User: A phenylalanine on a strand, flanked by loops, marks this site on a DUF2513 domain-containing protein from Pseudomonadota. How does my 85-residue minibinder meet it?

Target: MKRNWDTIREILLKVEECTLPAEVVRLSQFPKERAAEISYHAALLIEAGLVKGQVSQTIGPEVKDFFAQRLTWEGHEFLDSIRSNVVWEKTKSTFLEKGIEMTFDLVQSGASQVAGAMLRGAFGG

Starting binder: MSELDKEVVKLGIRMYKKYKNNPRFLERVPDEYIEAMEDDEAFSQNMFVVVASLQTIIDIMKEDGDKSDDYKEVERLAELFFKNQ

Here is the predicted structure of the unmutated complex.
């Protein structure tokens, strides 16, 4: 399954909403038809260290449940770079226009540059 | 196994027996987890399934406006468990 960066952003936003230790994001909070997609991306986010959490270690379901507890420092920094809908849509359209595949580092740096350009225009720069 | 883990498992077994026929619980918990929960020893050895079942049960309790001693105990142990992760 290819990474879907909109799904990554959606999961990060949902995890950010957790305020208490027992408030966790779980597979059951998403539509059942999206279970494979959500499980795949949640596991990647935990593995990459953007989300503090646990993935089910049971041999059972092919689609693994998870506890996504909170964003890590890196998770917050990444989400902040793509939080704005305007920044995010411009970032995605730029990658599509240039034919460049999204990676974690390229998205974060590209989104930061998009935000910087918007700020320079706002300050008359 | 920590003393907290033992408390969480004991609560998980008790709460499963109360909720095992609840339609919302059965809808939300994978069938594979339900099979594991039918054997107390196997259930006690799978902390993820124990915590997953308790989290499902507390959601149902919140929907029902449950403010019983059981609700308070599930909430307390879930908070302590995740704090120590």
């Amino acid at each position: 399954m290819k990474r879907n960066w909109d799904t990554i952003r959606e999961i990060l936003l949902k995890v950010e909403e957790c305020t208490l230790p027992a408030e966790v994001v779980r597979l059951s909070q998403f539509p059942k038809e999206r279970a494979a997609e959500i499980s795949y991306h949640a596991a990647l986010l935990i593995e990459a260290g953007l989300v503090k959490g646990q993935v089910s270690q049971t041999i059972g379901p092919e689609v693994k449940d998870f506890f996504a507890q909170r964003l890590t420092w890196e998770g917050h920094e990444f989400l902040d770079s793509i939080r704005s809908n305007v920044v995010w849509e411009k970032t995605k359209s730029t990658f599509l226009e240039k034919g460049i595949e999204m990676t974690f580092d390229l998205v974060q740096s590209g989104a930061s540059q998009v935000a910087g350009a918007m700020l320079r225009g706002a300050f008359g720069g | 196994m920590s003393e907290l883990d033992k408390e969480v498992v004991k609560l998980g077994i008790r709460m499963y027996k109360k909720y095992k026929n609840n339609p919302r619980f059965l809808e939300r918990v994978p069938d594979e987890y339900i099979e594991a929960m039918e054997d107390d020893e196997a259930f006690s050895q799978n902390m993820f399934v124990v915590v997953a079942s308790l989290q499902t049960i507390i959601d149902i309790m919140k929907e029902d406006g449950d403010k019983s001693d059981d609700y308070k105990e599930v909430e307390r142990l879930a908070e302590l468990f995740f704090k120590n992760q």

Advisor: That residue is target F67, contacted by binder F48, V51 and A52 in helix 5 and F82 in helix 6. All structures and binding effects here are computed, so experiments might show something different. Residues belong to the binder unless I assign them to the target.

User: I'm deciding whether to order E27L. Does this candidate bind better or worse than the start?

Advisor: Worse; predicted binding drops. E27 in helix 2 only grazes target K32, and the leucine variant has no reliable pose. Losing a charge attraction may matter, but so faint a contact explains little.

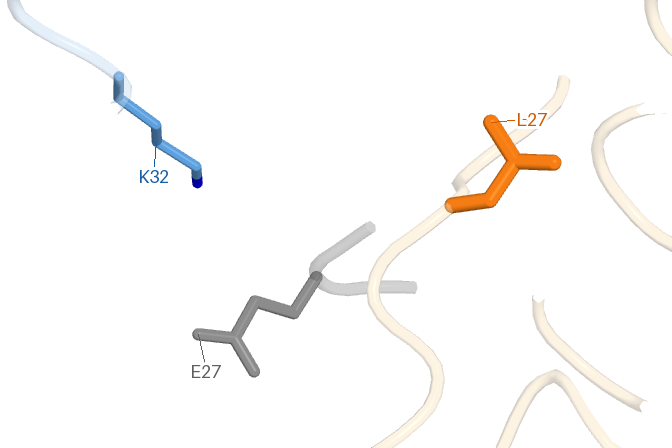
E27L near target K32, overlaid on the earlier pose, with the old side chain gray, the new orange and the target blue. Each close-up shows one of several predicted models, with close polar atoms joined by dashes; the text goes by what most predictions agree on, which may be fewer bonds.

User: Does A52S with Q55K improve affinity?

Advisor: No, predicted affinity drops. A52 rests on target F67 and its backbone hydrogen-bonds to target R26, while Q55 bonds to the backbone of target A22. The candidate cannot be placed confidently. Lysine might repel target R26, but neither substitution is tested alone.

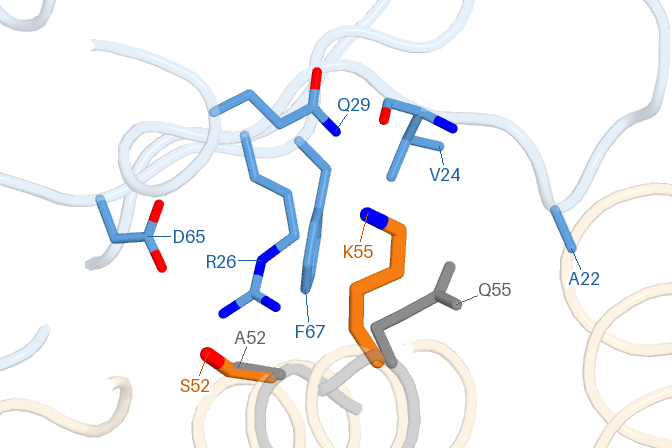
A52S and Q55K on the earlier pose, with target A22, R26 and F67.

User: Is F81W bad news for binding?

Advisor: No, predicted binding rises sharply, making this the current lead. F81 in helix 6 brushes target Q54; tryptophan also brushes target F67. Elsewhere, E79 gains a hydrogen bond to the backbone of target A22, Y33 meets target T58, and F48 leaves target Q54. The larger ring may settle the binder differently, since its own contacts are light.

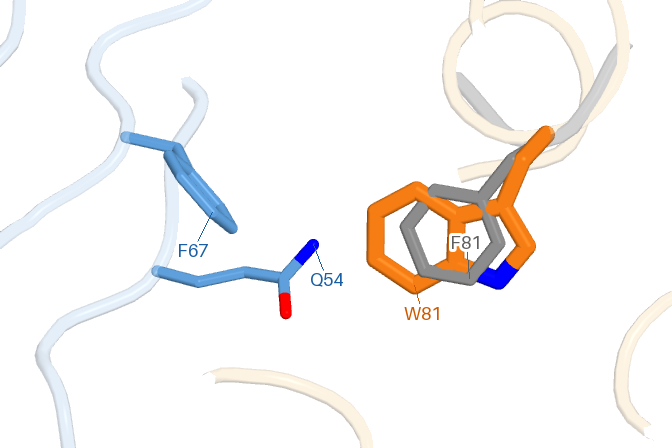
F81W beside target Q54 and F67.

User: Judge K83E: does binding drop?

Advisor: No, it is predicted to hold steady, and the current lead stays. Either side chain lies against target P21, suggesting that this helix 6 contact cares little about charge.

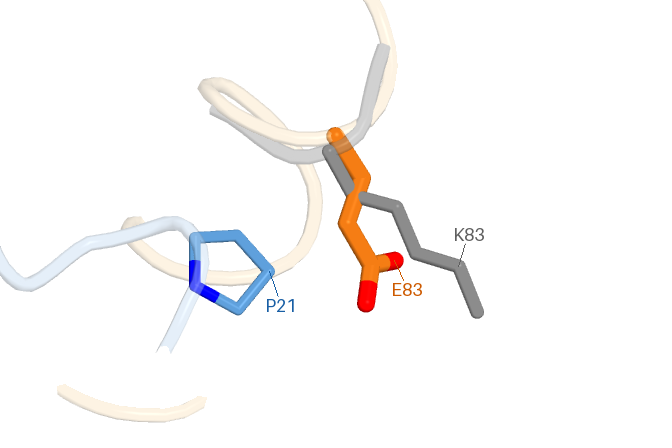
K83E beside target P21.

User: Does Q55Y with W81Q bind better or worse than the current lead?

Advisor: Far worse in the prediction, with no dependable pose. Tyrosine probably cannot reproduce Q55's bond to target A22, and glutamine removes the ring near target F67. Either change could be responsible.

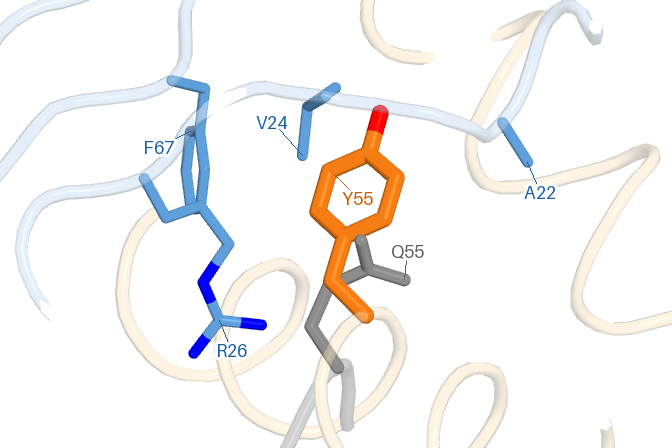
Q55Y with target A22, V24, R26 and F67.

User: Can you tell me whether E32L improves affinity?

Advisor: No, modelled affinity is steady, so E32 stays. In helix 3, glutamate touches target G60 and P61, whereas leucine touches target T58, which loses its hydrogen bond to binder N46. It looks like an even trade.

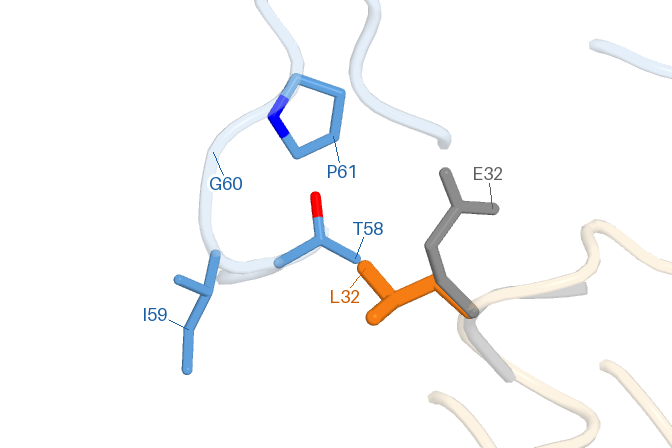
E32L by the target loop from T58 to P61.

User: Is F82Y bad news?

Advisor: Yes, predicted binding suffers badly. F82 nestles among target P21, A22, V24, F67 and Q69, and the tyrosine variant finds no convincing placement. This largely nonpolar pocket probably lacks room or a partner for the added hydroxyl.

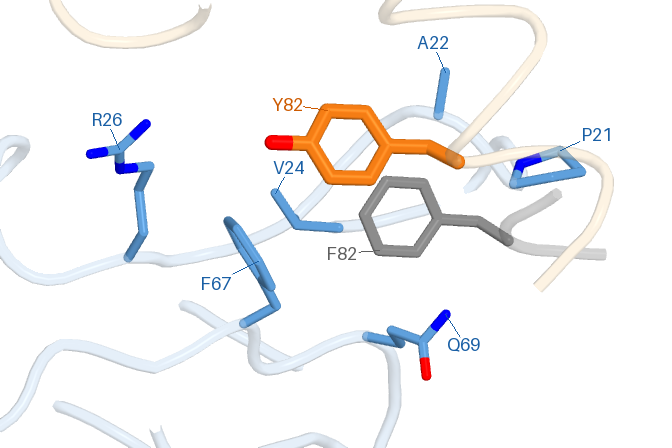
F82Y among target P21, A22, V24, F67 and Q69.

User: Judge E32W with F48L: does binding drop?

Advisor: Yes, computed binding drops steeply, leaving the pose uncertain. E32 touches target G60 and P61, while F48 spreads across target V55, S56, D65, F66 and F67. Losing that broad ring is a plausible cause, though the bulky tryptophan could also interfere.

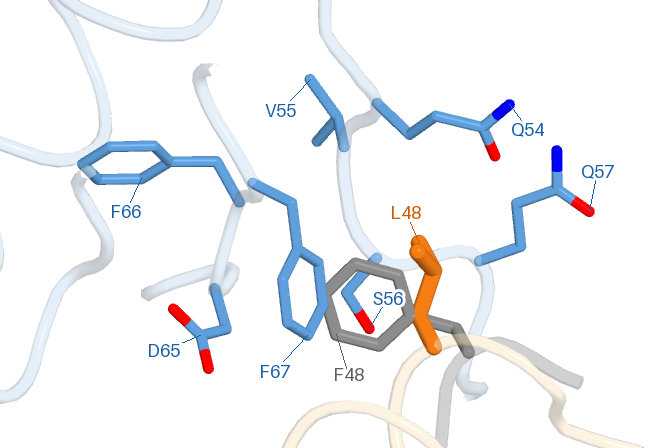
F48L with target V55, S56, D65, F66 and F67.

User: Would E27Y with E79L bind better or worse?

Advisor: Much worse, by prediction, and no trustworthy pose emerges. E27 has no stable contact in the current lead, but E79 bonds to the backbone of target A22, which a leucine side chain cannot do. Since E27L also hurts, position 27 may share the blame.

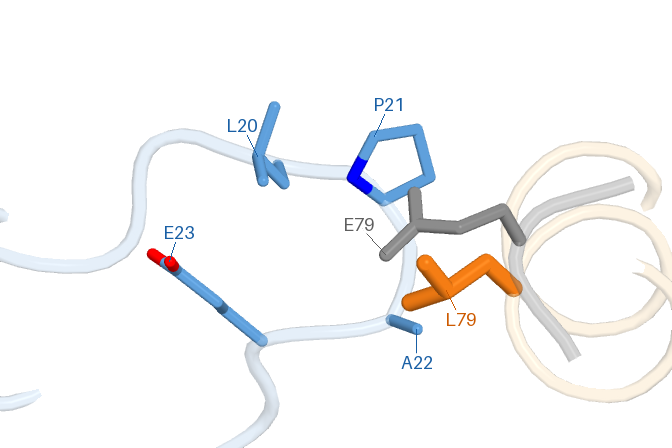
E79L on the earlier pose, near target P21 and A22.

User: Does E79N with K83E improve affinity?

Advisor: Yes, predicted affinity improves, and both substitutions enter the current lead. N79 keeps the bond to target A22, E83 stays on target P21, and Y33 shifts from target T58 to target G60. K83E alone is neutral, which points to the shorter, uncharged asparagine or to the pairing.

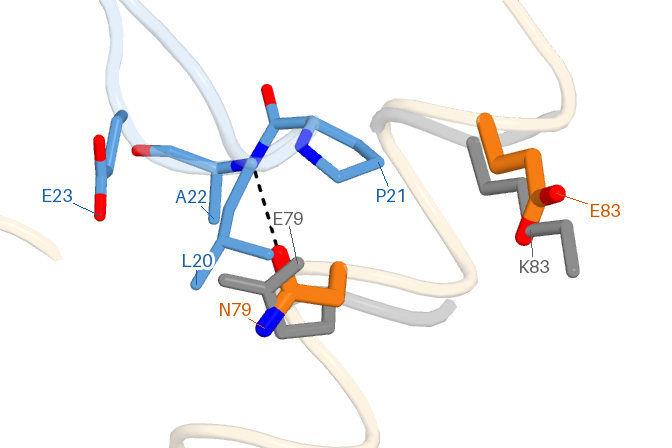
E79N and K83E by target L20, P21, A22 and E23.

User: Is I58L bad news for binding?

Advisor: No, modelled binding rises, and this becomes the current lead. I58 in helix 5 has no lasting target contact, and leucine only skims target A22. The benefit may be indirect: Q55 now meets target V24 and hydrogen-bonds to target R26, where it previously just rested.

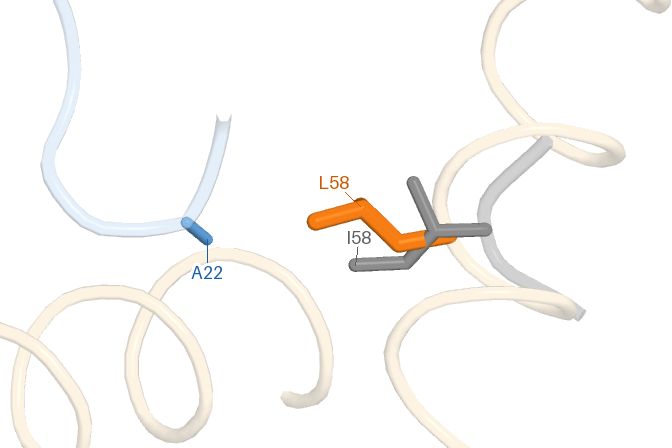
I58L near target A22.

User: Judge A52F: does binding drop?

Advisor: Yes, it drops in the model. Phenylalanine keeps alanine's contacts and reaches target D65, while D59 gains a salt bridge to target R26. However, the hydrogen bonds from Q55 to target R26 and from N46 to target T58 disappear. The extra bulk seems to unsettle the surrounding fit.

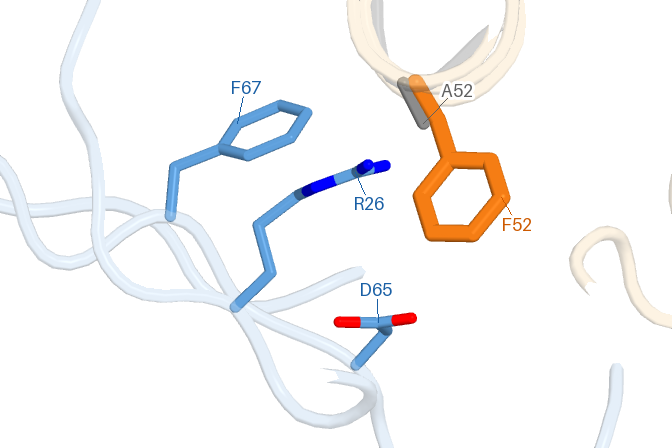
A52F with target R26, D65 and F67.

User: I'm considering N46Y with Q85D. Better or worse?

Advisor: Far worse; predicted binding falls, with no credible pose. Both are loop residues: N46 hydrogen-bonds to target T58, and Q85 to target Q54 and, through its backbone, target K52. Aspartate is shorter and lacks glutamine's donor group, but this pair alone cannot separate the effects.

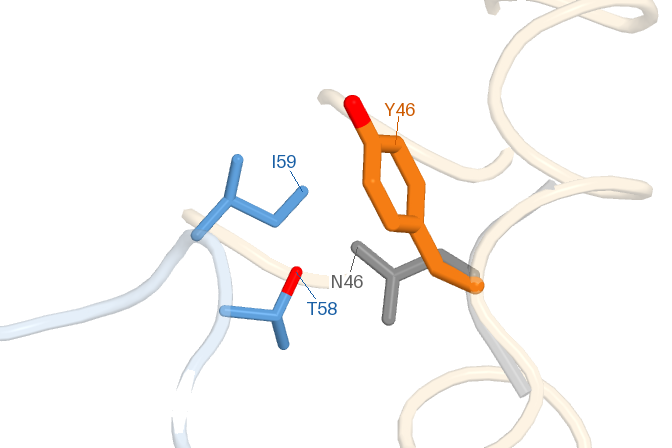
N46Y on the earlier pose, with target T58 and I59.

User: Does Y33V with W81L improve affinity?

Advisor: No, expected affinity drops greatly. Y33 lies on target G60 and W81 now lies on target F67. The candidate's placement is unresolved, but smaller aliphatic side chains may cover these surfaces less well.

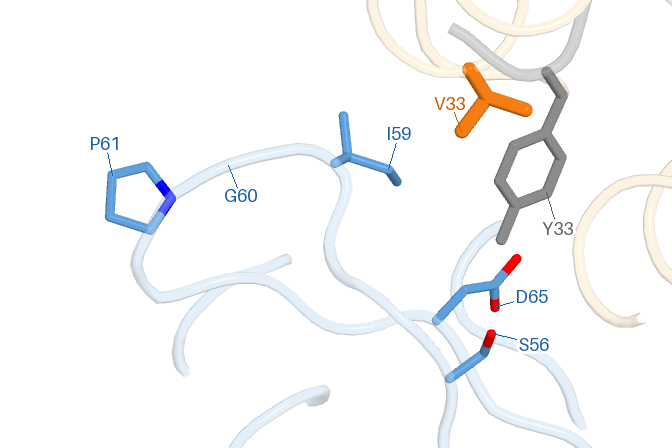
Y33V near target I59, G60 and P61.

User: Is E32L with Y33S bad news?

Advisor: No, the prediction is neutral, and the current lead stays. Both positions let go of the target loop, while R28 meets target S28 and D31 hydrogen-bonds to target S56 and the backbone of target D65, perhaps compensating. Y33 thus looks replaceable, which casts suspicion on W81L in the previous candidate without isolating it.

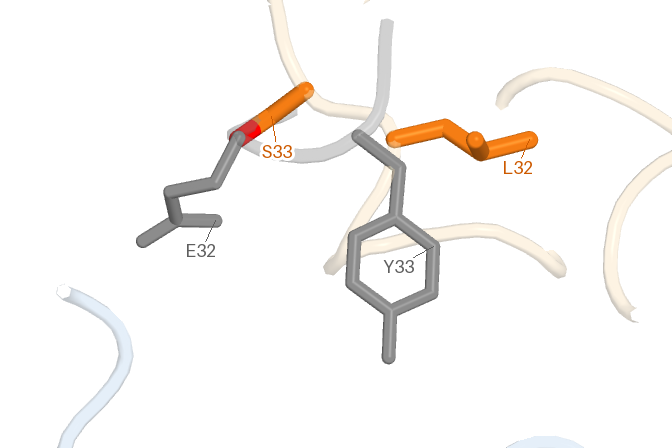
Y33S and E32L, with the old binder overlaid on the new pose.

User: Judge N46Y alone: does binding drop?

Advisor: No, computed binding holds steady, so N46 remains. Tyrosine exchanges the hydrogen bond to target T58 for contact with target I59. That implicates Q85D, alone or in combination, in the earlier loss.

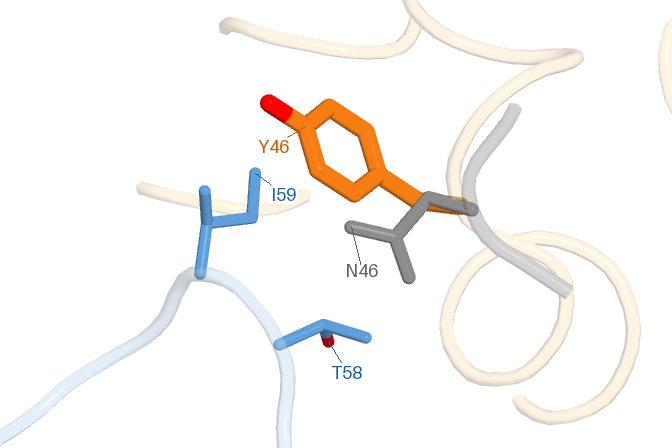
N46Y beside target T58 and I59.

User: Would N79M bind better or worse than the current lead?

Advisor: Worse; predicted binding drops. Methionine touches target P21 and A22 but loses the bond to the latter's backbone, and Q55 loses its bond to target R26. Nonpolar contact appears a poor replacement here.

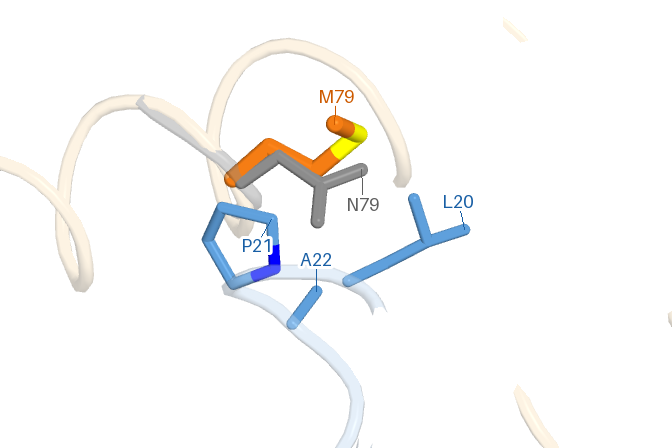
N79M with target L20, P21 and A22.

User: Which candidate ranks highest overall?

Advisor: The one carrying I58L, E79N, F81W and K83E. It is predicted to bind far better than the start, with a confidently modelled interface.

Final binder: MSELDKEVVKLGIRMYKKYKNNPRFLERVPDEYIEAMEDDEAFSQNMFVVVASLQTILDIMKEDGDKSDDYKEVERLANLWFENQ

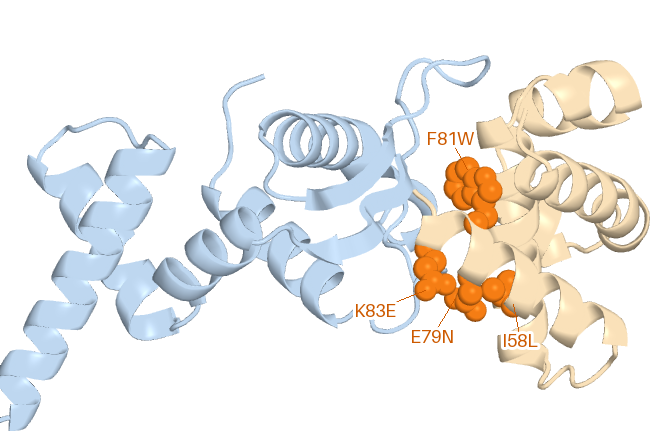
The final complex, with the target pale blue, the binder pale orange and the substituted side chains as orange spheres.

User: What does this target want from a binder?

Advisor: The predictions favor aromatic rings around target F67: phenylalanine at 48 and 82, and tryptophan at 81, alongside V51 and a small alanine at 52. Around that core they favor hydrogen bonding, with Q55 and N79 reaching the backbone of target A22, Q55 and T56 engaging target R26, and Q85 meeting target Q54. Leucine at 58 appears to support this arrangement.

Positions 32, 33, 46 and 83 tolerate some substitutions. The predictions argue against a hydroxyl on the ring at 82, a bulky ring at 52, leucine at 27, and a nonpolar side chain at 79.